# Mutational analysis of a minibinder against a DUF2241 domain-containing protein

An exposed β-strand edge poses a mixed chemical problem. Its backbone offers hydrogen bonds that demand precise alignment, while the side chains around it present an uneven surface of aliphatic, aromatic and polar groups, and a binder must accommodate both at once. The site considered here belongs to a DUF2241 domain-containing protein from saccharomyceta, and its partner is an 84-residue minibinder. All structures and binding effects described below are computed, and none has been measured.

Target sequence: MSKSNQKQAPGETSLTKLLATLQPILHSETYIFLTIPPSHPSFGDLATLHASLQPKMLFHEREGLTVITTPALASAAGFEKDKDYVFECKMITLTVHSSLEAVGLTAVFSKALTEKNVSANVVSGFYHDHIFVPVGKEDVAVRVLEEVQQEALARTKAEVEAEA

Starting binder sequence: GNRPMKVVLSISIADLQRLLRMVEAAPEDPPERVIFEADEDDRADDGLNIMVGWVLYANEAQAERLAARVRRELPDVPMTVKPS

Structure prediction before any mutation:
Amino acid sequence: MSKSNQKQAPGETSLTKLLATLQPILHSETYIFLTIPPSHPSFGDLATLHASLQPKMLFHEREGLTVITTPALASAAGFEKDKDYVFECKMITLTVHSSLEAVGLTAVFSKALTEKNVSANVVSGFYHDHIFVPVGKEDVAVRVLEEVQQEALARTKAEVEAEA
Amino acid sequence: GNRPMKVVLSISIADLQRLLRMVEAAPEDPPERVIFEADEDDRADDGLNIMVGWVLYANEAQAERLAARVRRELPDVPMTVKPS
């Protein structure tokens, strides 16, 4: 076996194999992005924010704390639509573990979604990437991501057969 | 080094508030990103409410300074420092 067999384009091959295992999971909840500025009384009180907002995600930014939660919880906690929270969206979790060394994963599915006129916010979570798409675009988004997976699976099979 | 580094943690809401105060108390080490998400495996009825996430820094020195403080003040919090 020559040494050249181990010099395959590892990032590209790794990416194709990761994409082939991609399984989008659409969550039933509708989410919004809420901002809590440092001047807000609850800014330094995460226990109260957690109890009232049940955050799916928290992002600490210079401008304040960004919270992903539901519009009902945000409004009940006194936050105003189009002032404090925006972007009614659905969350799609990708089951594949994303790796920082698997360059291009985000670019592939973001390009595919853009080609279908789906706006997407991609957030790298602890275990998985999550994609937030506008309400009404979630079914198209899932279909697009499934097509990306199927195309990558076909390429992986072709590569295995070529090496046999 | 100068490569971006993540401080990765699994942390209760109470300890997360302490962590964010550590970050705010070190303005010389501004993080580039701080993200935490609900851990779906958390047992909500025991009141711990675990979040999982990471703090991204521009370089290793900044990440290790936060990590050292976490090891000292929150020794029971699972934590890993790794390249971004």

In the starting model, V34, F36 and A38 of binder strand 2 pair with the backbone of target H60, L58 and K56, respectively. Binder helix 1 lies against target L46, H50 and H60, while strands 1 and 3 meet the target segment from S124 to F126. Each mutant is built from, and compared with, the reference, meaning the best design up to that point.

## The flanks of the strand pair

The predicted outcome of V52R is a loss of binding, so the starting design remains the reference. V52, on binder strand 3, rests against target F126, whereas the arginine mutant cannot be placed reliably on the target. A long, charged side chain may be a poor substitute for valine with the rest of the binder as it stands.

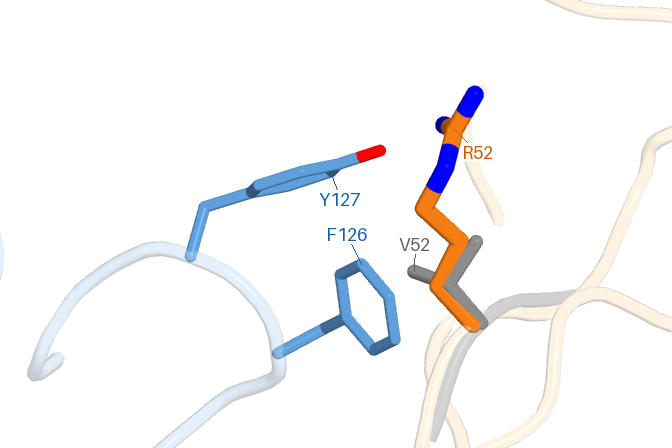
V52R overlaid on the reference pose near target F126 and Y127, with the old side chain in gray, the new one in orange and target residues in blue. These views use one predicted model apiece and draw its polar contacts as dashes; the discussion ignores those that don't recur across predictions.

Carrying L20F, the binder is greatly improved in predicted binding. L20, on helix 1, contacts only target H60, but phenylalanine also reaches L46 and L65, probably filling a largely hydrophobic hollow between the target's helix and sheet. Elsewhere, binder L48 gains contact with target A47 and H50, binder N49 adds a backbone hydrogen bond to H50, and binder Q17 loses its bond to the backbone of target G44. This mutant becomes the reference.

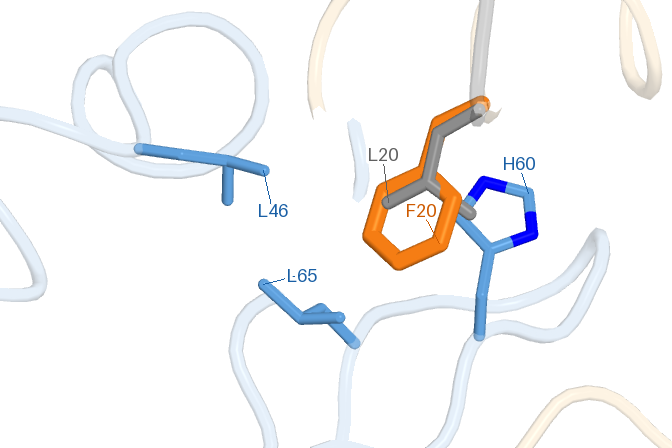
L20F beside target L46, H60 and L65.

The modelled affinity conferred by W54Y roughly equals that of the reference. On strand 3, tryptophan lies against target S124 and G125, whereas tyrosine forms a hydrogen bond with the S124 backbone. The new contacts of binder L48 and N49 disappear. A smaller aromatic ring with a polar contact seems a fair exchange for the indole, but it brings no advantage and W54 stays.

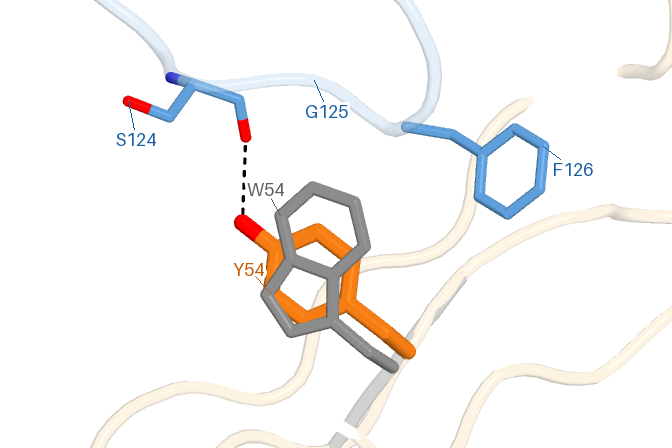
W54Y beside target S124, G125 and F126.

The computed outcome of F20H+P27L is a large loss of binding. Binder F20 bridges target L46, H60 and L65, and the binder's loop residue P27 only grazes target R62. The mutant has no dependable bound structure and is discarded. A polar imidazole between leucines is a plausible cause, although removing the proline could also loosen the loop.

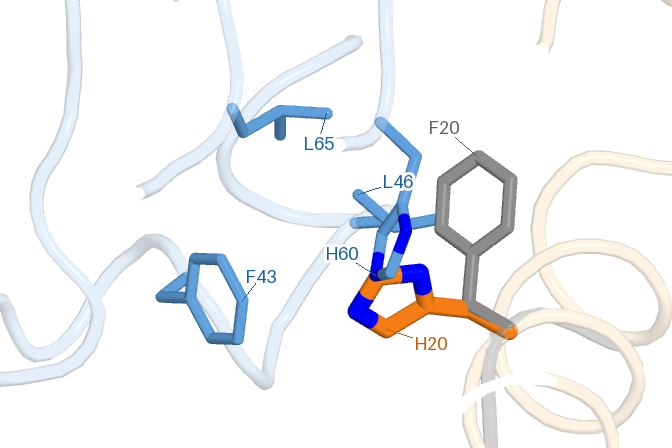
F20H overlaid on the reference pose among target F43, L46, H60 and L65.

With G53Y, the binder is predicted to be severely impaired. G53, on strand 3, makes only marginal contact with target F126, and the tyrosine mutant yields no convincing complex. There may be no room for a ring here, either within the binder or against the target, and glycine is retained.

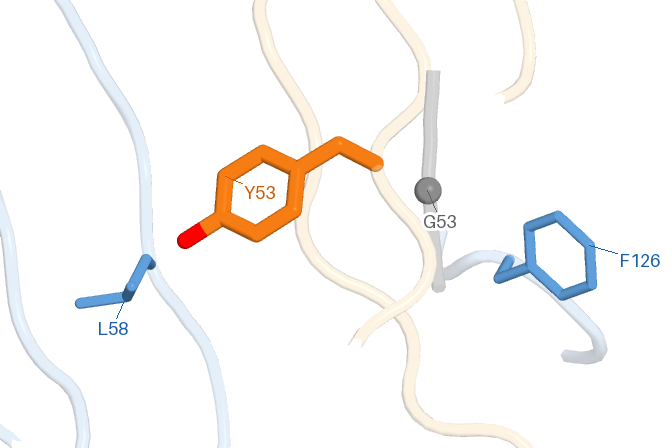
G53Y overlaid on the reference pose near target L58 and F126.

The affinity expected of V8Y+V34Q falls far below that of the reference. V8, on binder strand 1, touches target F126, while binder V34 both pairs with and leans on target H60. No binding mode is well defined for the mutant, and neither mutation is kept. Tyrosine may crowd F126, or glutamine may support the paired strand less well than β-branched valine, but the two effects cannot be separated.

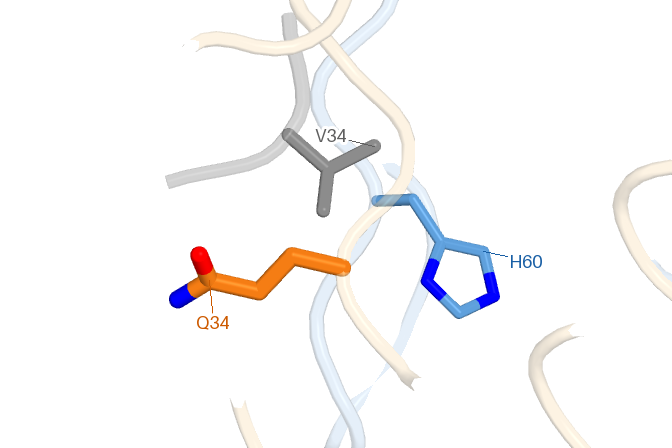
V34Q overlaid on the reference pose beside target H60.

F20A+F36M produces a large predicted loss of binding and is set aside. Alanine removes the ring that spans target L46, H60 and L65, and methionine replaces the strand 2 residue whose backbone pairs with target L58. The mutant's position on the target is uncertain. An emptied hollow is a likely contributor, though F36M may add a cost of its own.

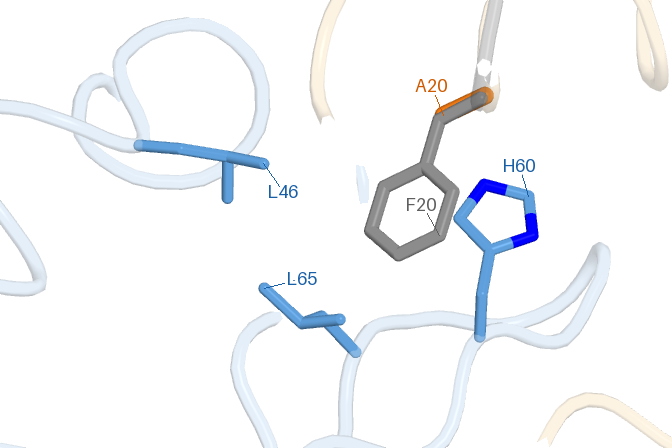
F20A overlaid on the reference pose with target L46, H60 and L65.

## Strand 2, the loop at target H50 and adjoining positions

Carrying E37W+L48K, the binder is essentially unchanged in computed binding, and the reference stands. E37, on strand 2, contacts target M57 and forms hydrogen bonds with H130 and the F126 backbone. Tryptophan gives up those bonds but spreads across target M57, V123, S124 and G125, which may compensate. In the binder loop, K48 loses the leucine's hold on target A47 and H50, and N49 loses its hydrogen bonds to H50. Binder Q17, R33 and A38 meanwhile gain contact with target G44, F59 and K56, respectively.

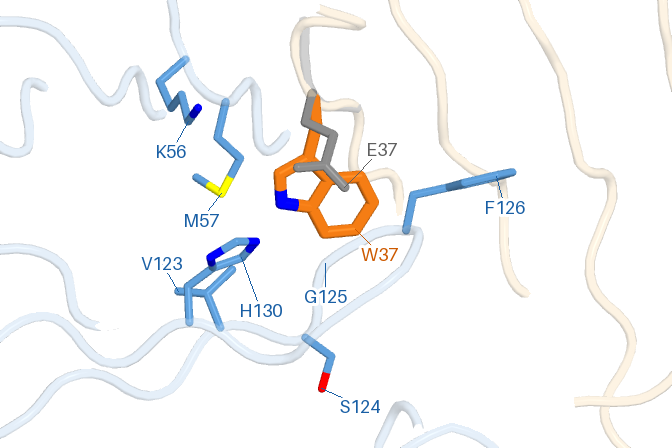
E37W among target M57, V123, S124, G125, F126 and H130.

The predicted affinity of L48P+N49L trails that of the reference by a wide margin, and both mutations are dropped. P48 no longer engages target A47 or H50, while L49 still touches H50 but lacks the asparagine's hydrogen bonds. Binder Q17 regains its bond to target G44. Because E37W+L48K loses similar loop contacts without a net penalty, these losses alone explain little, and an altered loop conformation may be involved.

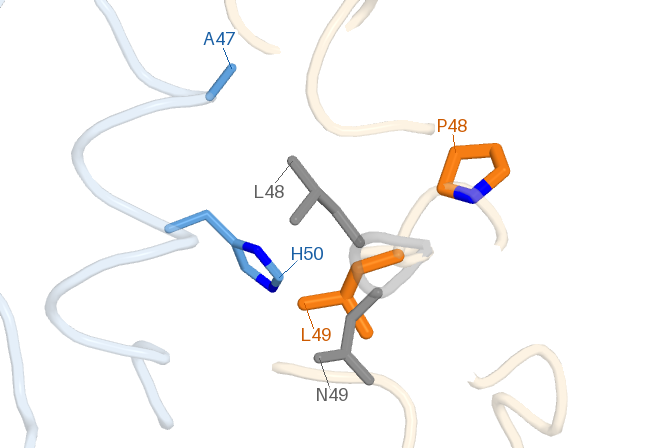
L48P+N49L beside target A47 and H50.

The modelled outcome of G53R is a large loss of binding. Glycine's glancing contact with target F126 gives way to a complex that cannot be modelled with confidence, so G53 stays. Arginine and tyrosine differ chemically yet fare alike, which suggests a constraint of space or backbone geometry.

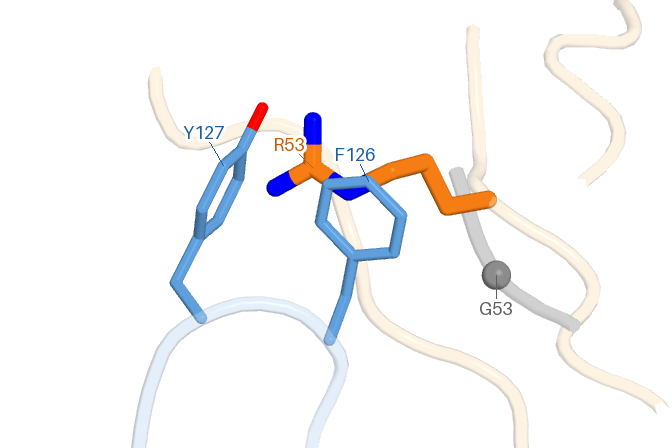
G53R overlaid on the reference pose near target F126 and Y127.

Bearing E37V, the binder is strongly impaired in predicted binding, and glutamate is retained. Valine forfeits the hydrogen bonds to target F126 and H130 and merely brushes K56 and M57. Binder A38 gains contact with K56, but L48 leaves target A47 and H50, and binder N49 loses its backbone bond to H50. Valine appears too short to provide either the polar contacts of glutamate or the broad coverage of tryptophan.

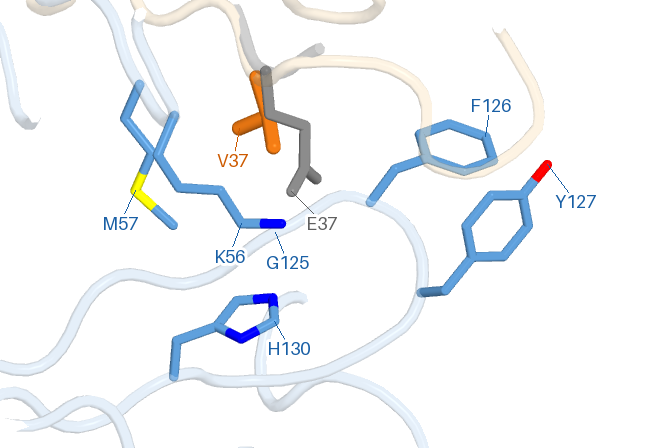
E37V among target K56, M57, F126 and H130.

## The surfaces around target H60 and F126

The computed affinity of E24Y lies far below that of the reference, which is kept. E24, on helix 1, rests against target H60 and forms a hydrogen bond with it, whereas the mutant has no reliable docking geometry. A carboxylate is a natural partner for an imidazole NH, and the bulkier, neutral phenol probably cannot reproduce that arrangement.

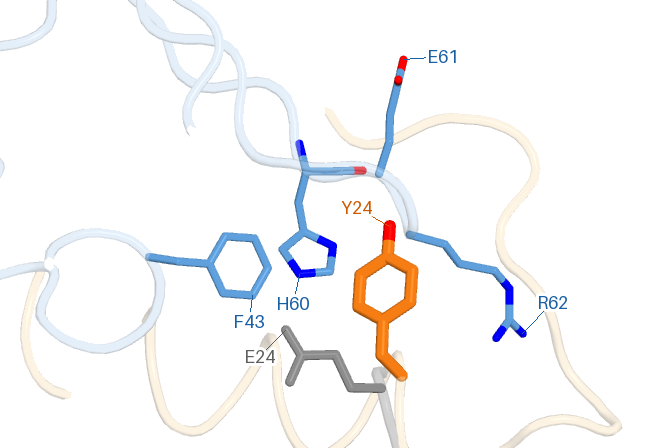
E24Y overlaid on the reference pose near target F43, H60, E61 and R62.

For W54M, the expected outcome is a large loss of binding. The indole on strand 3 covers target S124 and G125, and with methionine in its place no trustworthy complex emerges. Since tyrosine is tolerated, this position seems to need a flat aromatic ring more than hydrophobicity alone. W54 is again retained.

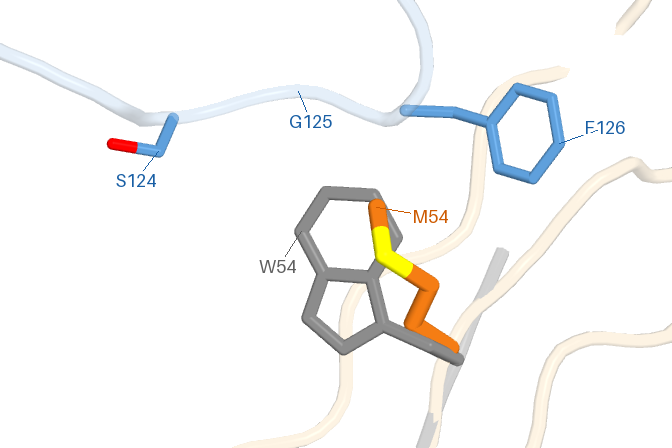
W54M overlaid on the reference pose with target S124, G125 and F126.

Carrying V8L+V52R, the binder is improved in predicted binding and becomes the reference. L8 preserves the strand 1 contact with target F126. R52 also keeps F126 and extends to target Y127, which it both touches and hydrogen-bonds, as suits a long aliphatic stem with a polar tip. Binder Q17 gains contact with target G44, while the L48 contacts and the N49 backbone bond to target H50 are lost. V52R alone is unfavorable in the starting design, so its effect appears to depend on context. Leucine may help seat the arginine, but F20 is also present now, and neither mutation can take sole credit.

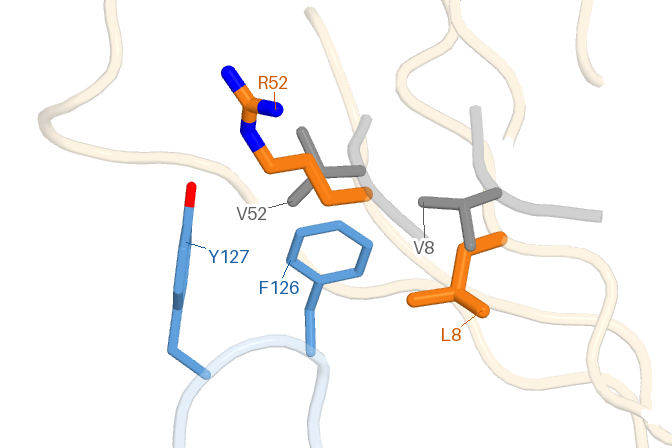
V8L+V52R beside target F126 and Y127.

## The paired strand and the loop before strand 3

The affinity modelled for F36G falls far short of that of the reference. F36 pairs with target L58 through its backbone, which glycine could in principle also do, yet the mutant finds no well-defined placement. The phenylalanine, which stays, probably supports the binder's fold and holds strand 2 in shape, whereas glycine makes a strand more flexible.

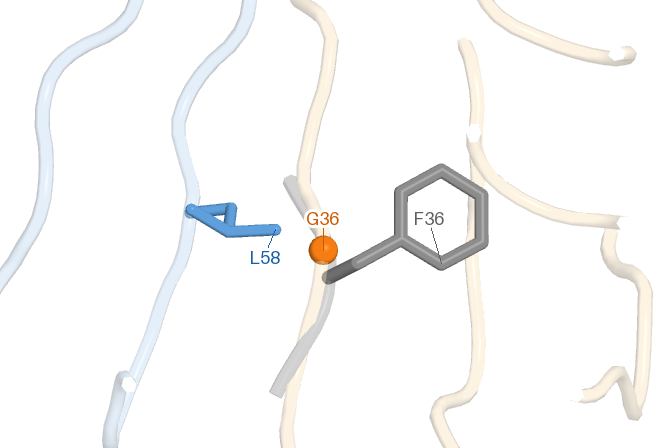
F36G overlaid on the reference pose beside target L58.

The predicted outcome of N49P is a gain in binding, and the mutant becomes the reference. Proline touches target H50 just as asparagine does, and binder L48 regains contact with that histidine, although binder R52 loses its hydrogen bond to target Y127. By restricting the backbone, proline may hold the loop in a shape that fits H50.

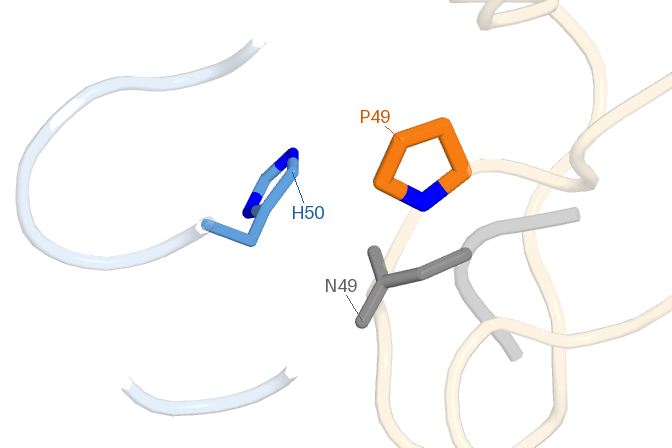
N49P beside target H50.

With P49L+G53A, the binder is severely impaired in computed binding, and neither mutation is carried forward. In the reference, binder P49 lies on target H50 and binder G53 skims target F126, but the mutant's contacts cannot be assigned with confidence. Leucine may relax the loop, or even a methyl group may be too much at position 53. Both readings agree with the earlier mutants.

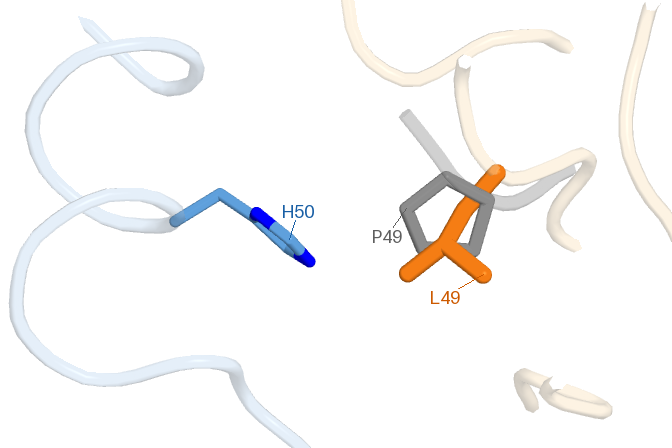
P49L overlaid on the reference pose beside target H50.

The expected affinity of I35M about equals that of the reference, so isoleucine stays. I35, on strand 2, contacts target F59 and V123, while methionine keeps F59 and trades V123 for M57 and G125. Binder R33 gains contact with F59, and binder L48 loses target H50. This patch seems to accept either nonpolar shape.

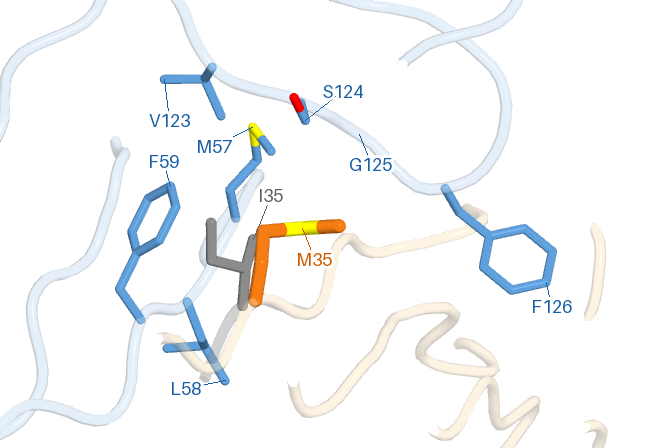
I35M among target M57, F59, V123 and G125.

## What the target asks of a binder

The best design of the series carries V8L+L20F+N49P+V52R. It is predicted to bind far better than the starting design, and its interface is modelled with confidence.

Final binder sequence: GNRPMKVLLSISIADLQRLFRMVEAAPEDPPERVIFEADEDDRADDGLPIMRGWVLYANEAQAERLAARVRRELPDVPMTVKPS

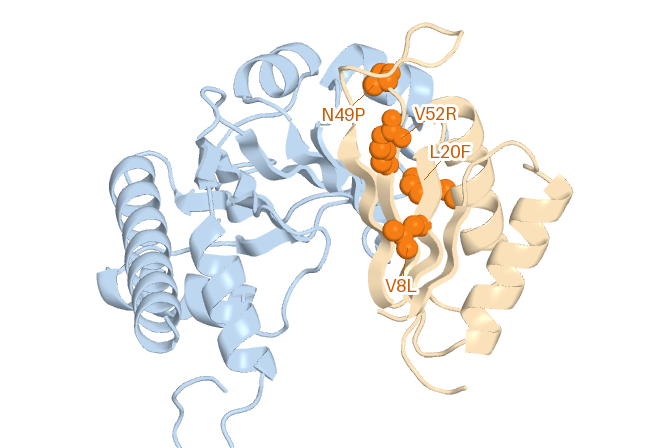
The final complex, with the target in pale blue, the binder in pale orange and side chains that differ from the start as orange spheres.

The predictions favor a well-supported strand in which binder V34, F36 and A38 pair with target H60, L58 and K56. Along it, position 35 accepts isoleucine or methionine, and position 37 appears to need reach, whether from glutamate bonding to target F126 and H130 or from tryptophan, tested only alongside L48K. On helix 1, I13, L16 and Q17 gather around target L46. The clearest single gain comes from phenylalanine at position 20, against target L46, H60 and L65, with binder E24 providing a polar partner for H60.

Near target F126 and Y127, the models favor binder L8 and R52 together, glycine at position 53 and an aromatic ring at position 54, facing target S124. Against target H50 they favor proline at binder position 49, next to L48. They argue against bulky residues at position 53, glycine at 36, valine at 37, tyrosine at 24 and methionine at 54. Small or polar residues at position 20 and leucine at 49 also look unfavorable, although that evidence comes only from double mutants.